# Reading a nanobody's interface with a MucR family regulator

The starting design was a 124-residue nanobody that sat, mainly through CDR2 and CDR3, against two loops and a helix of a MucR family transcriptional regulator from Telmatospirillum sp. All structures and outcomes here were computed, and none was checked by experiment.

Target: APAVSIRKSVRPDAITCLECGKELSMLKRHIATDHGLSPAEYRAKWSLPSDYPMTAPDYAARRSELALKIGLGRKPTPEVAEVKVRKPRAKKKV

Starting nanobody: QVQLVESGGGLVQAGGSLRLSCAASGRTSSISRTGWFRQAPGKEREFVAAIFSIVDLTYYADSVKGRFTISRDNAKNTVYLQMNSLKPEDTAVYYCAADGSWTARFGEGDFDYWGQGTQVTVSS

Folding the sequences together gives this model.
Amino acid sequence: APAVSIRKSVRPDAITCLECGKELSMLKRHIATDHGLSPAEYRAKWSLPSDYPMTAPDYAARRSELALKIGLGRKPTPEVAEVKVRKPRAKKKV
Amino acid sequence: QVQLVESGGGLVQAGGSLRLSCAASGRTSSISRTGWFRQAPGKEREFVAAIFSIVDLTYYADSVKGRFTISRDNAKNTVYLQMNSLKPEDTAVYYCAADGSWTARFGEGDFDYWGQGTQVTVSS
Repeated sequence: APAVSIRKSVRPDAITCLECGKELSMLKRHIATDHGLSPAEYRAKWSLPSDYPMTAPDYAARRSELALKIGLGRKPTPEVAEVKVRKPRAKKKV
Repeated sequence: QVQLVESGGGLVQAGGSLRLSCAASGRTSSISRTGWFRQAPGKEREFVAAIFSIVDLTYYADSVKGRFTISRDNAKNTVYLQMNSLKPEDTAVYYCAADGSWTARFGEGDFDYWGQGTQVTVSS
């Protein structure tokens, strides 16, 4: 049985490890080090969707925001293949 | 491969309530979160609320917190937005959106699938 219910395993700033109940903002290293599981093995063991998160939602959002601020105007823009840029979908990279 | 259809919009007096529905069809297993956005004429589309699949996790824009409640019915593949204490400022086209991510970033560009929108008009 999981250490907590799956419905309650993800909070804004933490994911609770279903193996041991430890609360972490990032799960991947913990499950590899302490339980010998890859993300795929962990998800399969607990019958989780293949996209079940390894990073708490607010933490992931904060990392993304920090990466943008650190890279202010620094993202290299290729001068070339404008065709790939012309028709972006509604979604860009997350 | 995922279609979203909104319903439940209409005209309501200030202080009233409406309940919007977003029915999903197609490959609904690829949906990790569903959200509502709204767009008033001449303004940018803005985030209203989101709910994540399989876990008890919801987020709200400050402007609607305490008045709107997002919920889901997994048996019907439907997400609801209960809107109470409506104000004229809530007048907008409301859009349902969904994608496969688990981040708490709710920009318009962060969602893959969009419905056609449903009009909500709040008269004074």

Numbering is sequential along each chain, with no antibody scheme. The binder's CDR2 reached from target P49, across the R7 to P12 loop, to P57 and D58 at the start of the helix. CDR3 covered target D51, P53 and the helix up to A61, while S32 in CDR1 hydrogen-bonded to D51. Each design mutated binder residues of the current lead, initially this nanobody.

## The helix and the D51 loop

Design 1 made A104->K and R105->K in CDR3. A104 had rested on target P57 and D58, with a backbone hydrogen bond to P57, and R105 had touched target A61. It ranked far lower, and the model could not place it reliably. Lysine may have been too long for a spot where the backbones met.

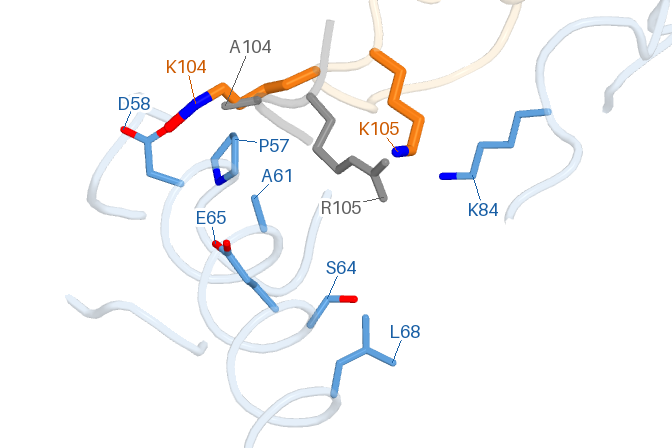
A104->K and R105->K, with old side chains in gray, new ones in orange, and target residues including P57, D58 and A61 in blue. Here and below, any dashes link polar atoms that lie close in one sampled model; the discussion ignores those that don't recur across predictions.

Design 2 paired Y59->H in CDR2 with R105->N. Y59 had packed against target D58 and hydrogen-bonded to it, while R105 lay on A61. The pair was predicted to diminish binding sharply, leaving no dependable pose. Both replacements were shorter and perhaps fell short of the helix.

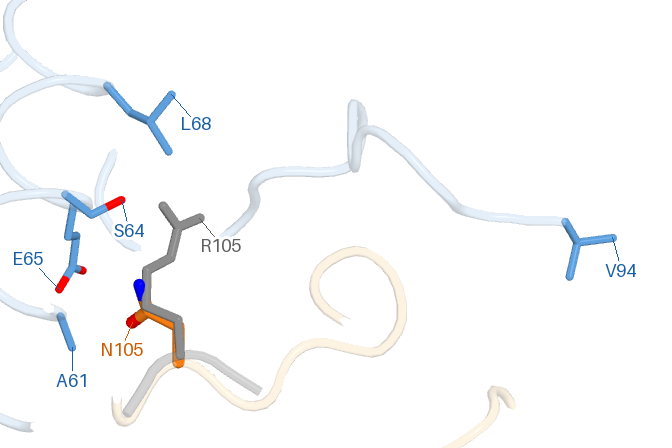
R105->N near target A61, S64 and E65.

V55->T and W102->F came together in design 3. V55 had contacted target R7 and V10; W102 had covered target D51 and P53 and hydrogen-bonded to the D51 backbone. By the model, this design was much less likely to bind, and its position was uncertain. Threonine adds polarity to a greasy contact and phenylalanine lacks the indole NH donor, so either could have been responsible.

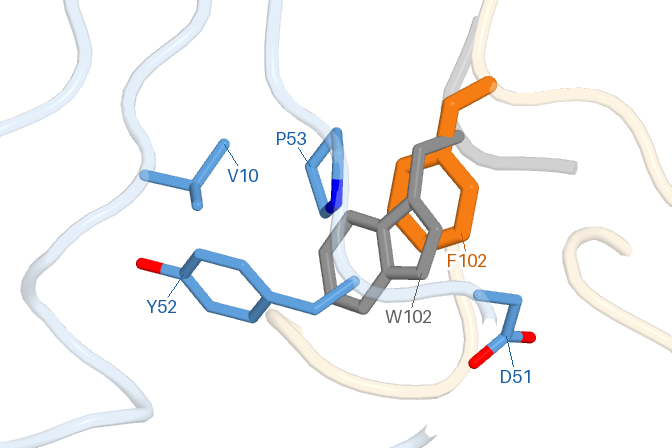
W102->F beside target V10, D51, Y52 and P53.

Design 4 replaced CDR3 glycines through G100->R and G109->P. G100 had only grazed target D51, and G109 had no lasting contact. It ranked higher and became the current lead. In a shifted pose, R100 hydrogen-bonded to target S50 and lay against D51, and binder W102 gained a further hydrogen bond to D51. A long, positive side chain plausibly suited this acidic loop, though P109, still without steady contact, may have contributed by stiffening CDR3.

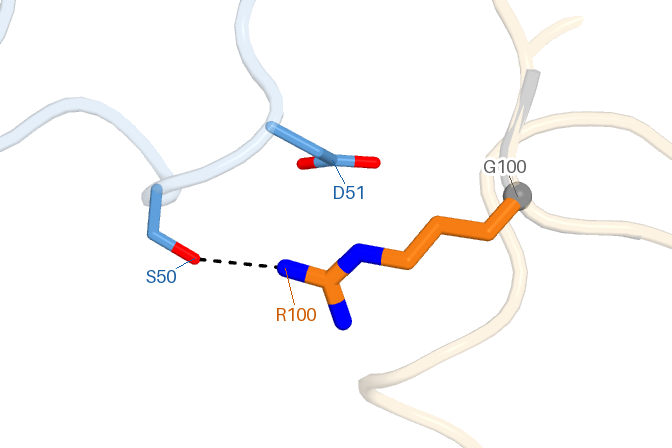
G100->R by target S50 and D51, with the old binder laid onto the new pose.

Building on that lead, design 5 introduced W102->I and A104->Y, where tryptophan had engaged target D51 and P53 and alanine had met P57 and D58. These mutations were expected to hurt badly. No clear pose emerged; isoleucine has no side-chain hydrogen bond donor, and tyrosine may have crowded the helix.

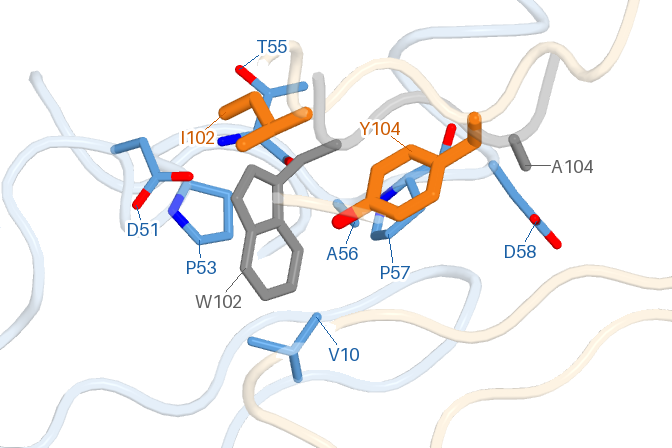
W102->I and A104->Y laid onto the earlier pose, near target D51, P53, P57 and D58.

## CDR2 along the R7 to P12 loop

Design 6 carried Y59->G and E108->Q. In the current lead, Y59 touched target P12 as well as bonding to D58, whereas E108 in CDR3 had no regular partner. Predicted binding was far weaker, with no trustworthy placement. Losing the whole aromatic side chain seemed the likelier cause, although the mutations were not separated.

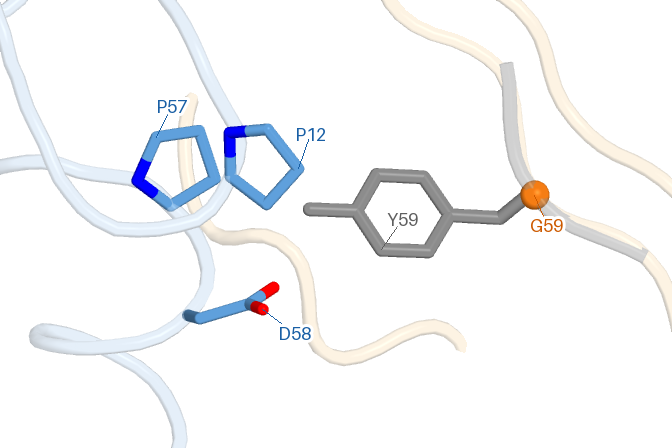
Y59->G laid onto the earlier pose, with target P12, P57 and D58.

Design 7 changed neighbours, V55->R and D56->P. V55 had leaned on target R7 and V10, while D56 had formed salt bridges with R7 and K8 and a backbone hydrogen bond with R7. It ranked far below the lead and found no convincing fit. Arginine was probably unwelcome beside a positive loop, and proline removed both the complementary charge and a backbone NH.

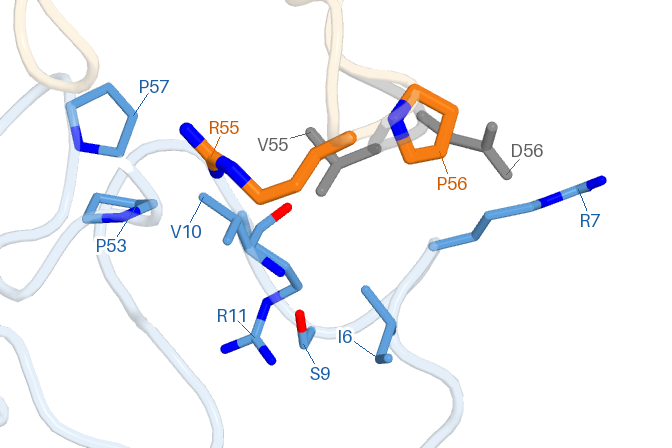
V55->R and D56->P laid onto the earlier pose, near target R7, V10 and R11.

In design 8, Y59->W altered the residue between target P12 and D58, and D112->N altered a CDR3 residue with no steady contact. The combination was expected to hurt. The pose moved: W59 packed against target P12 and P57 but lost D58, and binder W102 picked up target V10. That packing apparently did not make up for the tyrosine's hydrogen bond, though N112 may also have mattered.

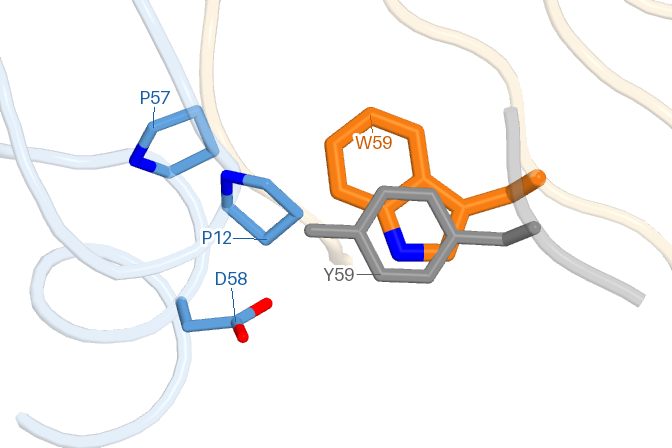
Y59->W among target P12, P57 and D58.

Design 9 combined V55->K, at the contact with target R7 and V10, and D112->F, outside the interface. The model rated it much less likely to bind and gave no reliable pose. Like arginine, lysine would have put positive charge near target R7, a plausible liability alongside any effect of F112 on CDR3.

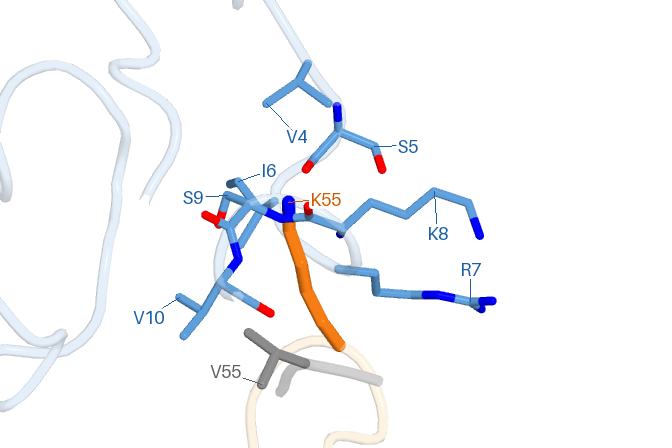
V55->K laid onto the earlier pose, beside target R7, K8 and V10.

## Around target P49 to P53

Design 10 used W102->Y and A104->W, at the contacts with target D51 and P53 and with P57 and D58, respectively. A large loss of binding was predicted, and the arrangement was unresolved. Tyrosine may not have matched the indole's hydrogen-bonding geometry, and position 104 again received something much bulkier than alanine.

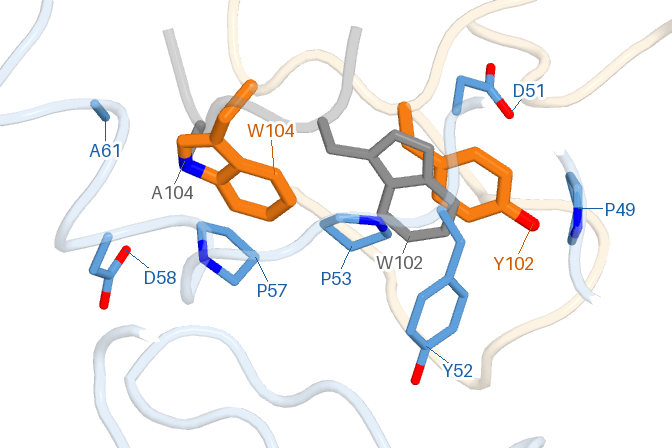
W102->Y and A104->W near target D51, P53, P57 and D58.

Design 11 made R100->Y and P109->I. R100 had engaged target S50 and D51, while P109 had no consistent contact. It ranked much lower, without a credible pose. Removing the positive charge beside D51 was one possible reason, and releasing proline's constraint on the loop was another.

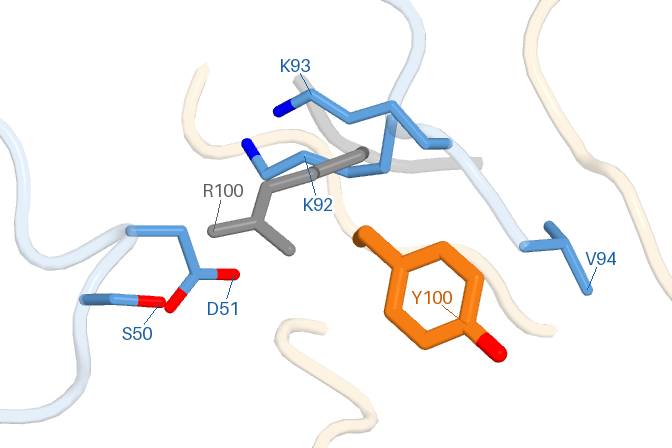
R100->Y with target residues including S50 and D51.

Design 12 tried I54->L and V55->A in CDR2, where I54 had rested on target P49 and V55 on R7 and V10. It was predicted to bind far more weakly and could not be placed with confidence. Both positions stayed hydrophobic, which suggested that size and branching mattered for at least one.

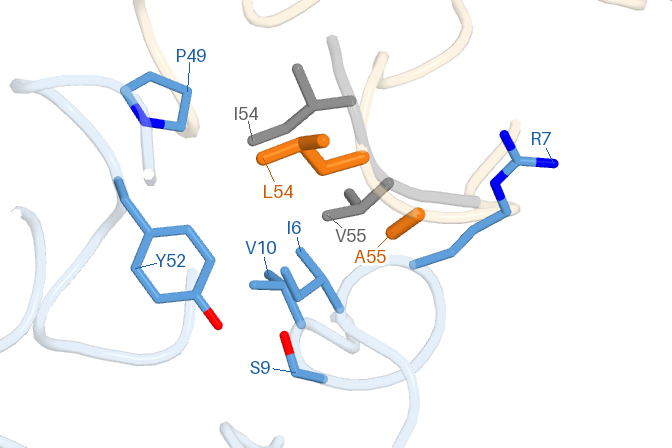
I54->L and V55->A near target R7, V10 and P49.

Design 13 joined I54->F, at target P49, with R100->G, at S50 and D51. It ranked lower. F54 still touched P49 in the altered pose, but G100 made no steady contact, and binder W102 lost its added hydrogen bond to D51. That bond had come and gone with R100, hinting that arginine helped seat CDR3, although F54 complicated the comparison.

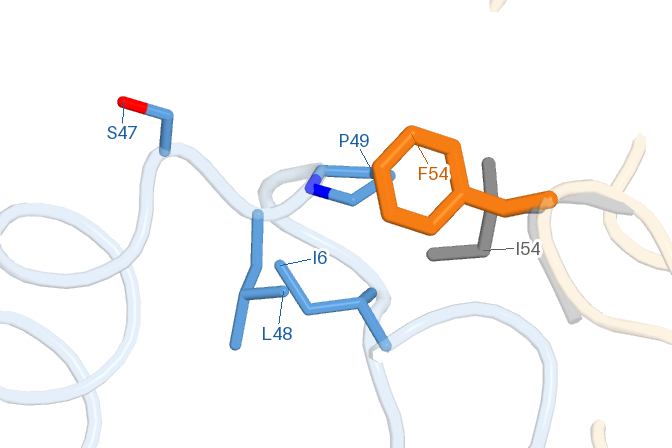
I54->F by target I6, L48 and P49, with the old binder laid onto the new pose.

## The outer part of CDR3 and the contacting loops

Design 14 made E108->P and F111->Y, at CDR3 positions without persistent target contacts. Its ranking was essentially unchanged, so the current lead stayed. The pose shifted, but neither new residue engaged the target, consistent with some tolerance in this stretch.

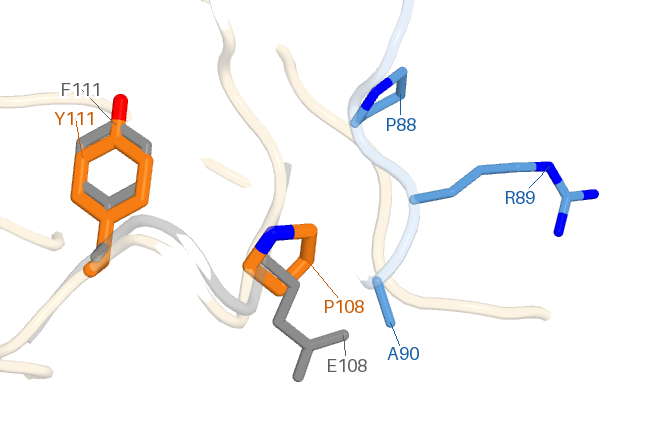
E108->P and F111->Y with target P88, R89 and A90, the old binder laid onto the new pose.

Design 15 combined I54->F with L57->Y. I54 had met target P49, and binder L57 had nestled against target R11, P12 and P57. The pair was expected to hurt severely, and no reliable pose remained. Since F54 had kept its contact in design 13, the larger, more polar tyrosine was the stronger suspect, though the backgrounds differed.

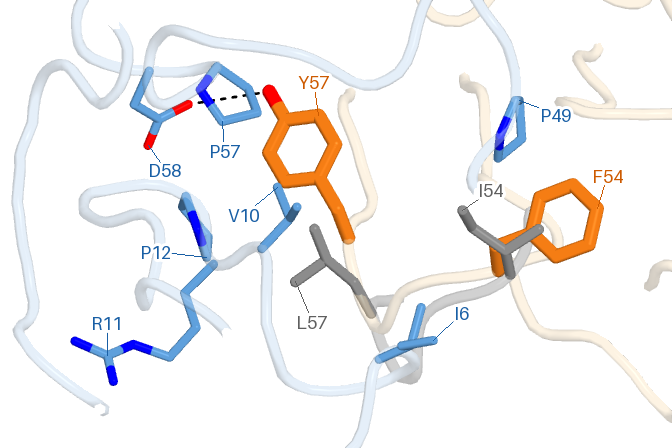
I54->F and L57->Y near target R11, P12, P49 and P57.

Design 16 introduced D99->N and P109->S in CDR3, where neither old residue had steadily touched the target. It was predicted to boost binding, and both mutations entered the current lead. The new residues also lacked steady contacts, but the pose adjusted and binder T103 gained packing on target A61. The loop may have settled differently; the contacts alone did not explain the gain.

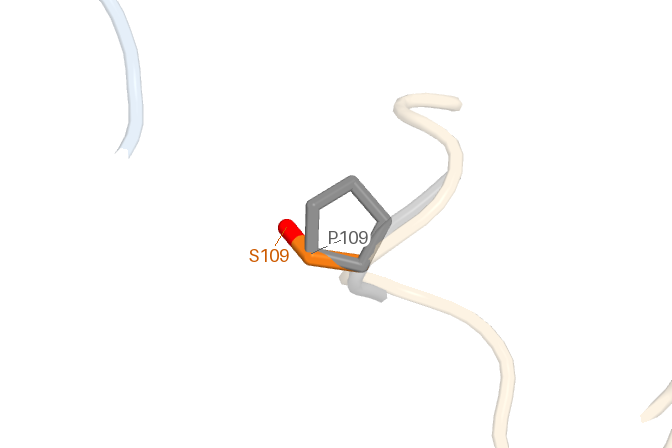
P109->S with the old binder laid onto the new pose and no target residue close enough to draw.

From there, design 17 made I54->S and W102->R, replacing the packing on target P49 and the indole over D51 and P53. It was far less likely to bind, by the model, and had no well-defined pose. Serine offered little nonpolar surface, and arginine, despite a charge suited to D51, may have been a poor substitute for the broad ring.

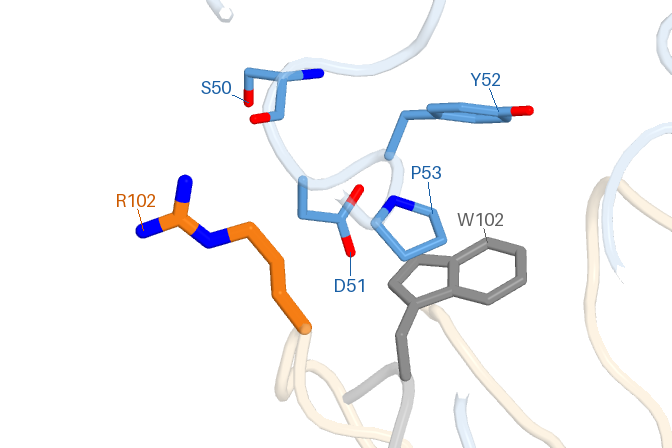
W102->R laid onto the earlier pose, beside target S50, D51, Y52 and P53.

Design 18 carried V55->Y and Y59->I. Valine had contacted target R7 and V10, and tyrosine P12 and D58. This design ranked far lower, its placement uncertain. A ring may have overfilled position 55, while isoleucine could not supply the hydrogen bond to D58.

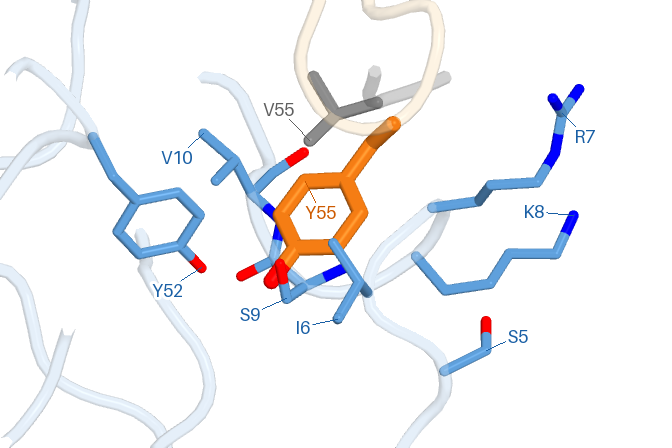
V55->Y laid onto the earlier pose, near target I6, R7 and V10.

## The interface as a whole

Design 16 was the best overall and ranked far higher than the start. It carried D99->N, G100->R and G109->S, the last by way of proline, and its predicted interface was moderately confident.

Final nanobody: QVQLVESGGGLVQAGGSLRLSCAASGRTSSISRTGWFRQAPGKEREFVAAIFSIVDLTYYADSVKGRFTISRDNAKNTVYLQMNSLKPEDTAVYYCAANRSWTARFGESDFDYWGQGTQVTVSS

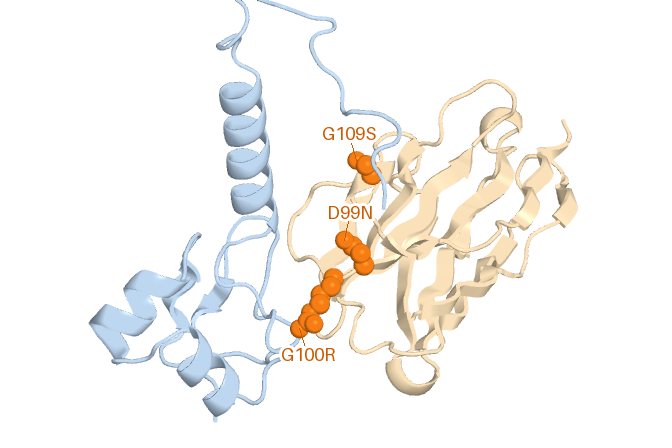
The final complex, with the target in pale blue, the binder in pale orange and side chains that differ from the start as orange spheres.

In CDR2, the predictions favored compact hydrophobic side chains: I54 on target P49, V55 on R7 and V10, and L57 against R11, P12 and P57. They also favored keeping acidic D56 beside target R7 and K8, and Y59, which could both pack on target P12 and hydrogen-bond to D58.

Around target D51, they favored hydrogen bond donors and positive charge, supplied by binder S32, W102 and R100, the last forming a salt bridge with D51 in the final model. Along the helix, small A104 allowed the backbones to meet, flanked by T103 on target A60 and A61 and R105 on A61.

The predictions disfavored designs with bulk at binder position 104, positive charge or altered shape at 55, or replacements for Y59, R100 or W102. Because mutations came in pairs, these preferences remained inferences. Overall, the model favored preserving the existing contacts and varying CDR3 positions that had contributed little to them.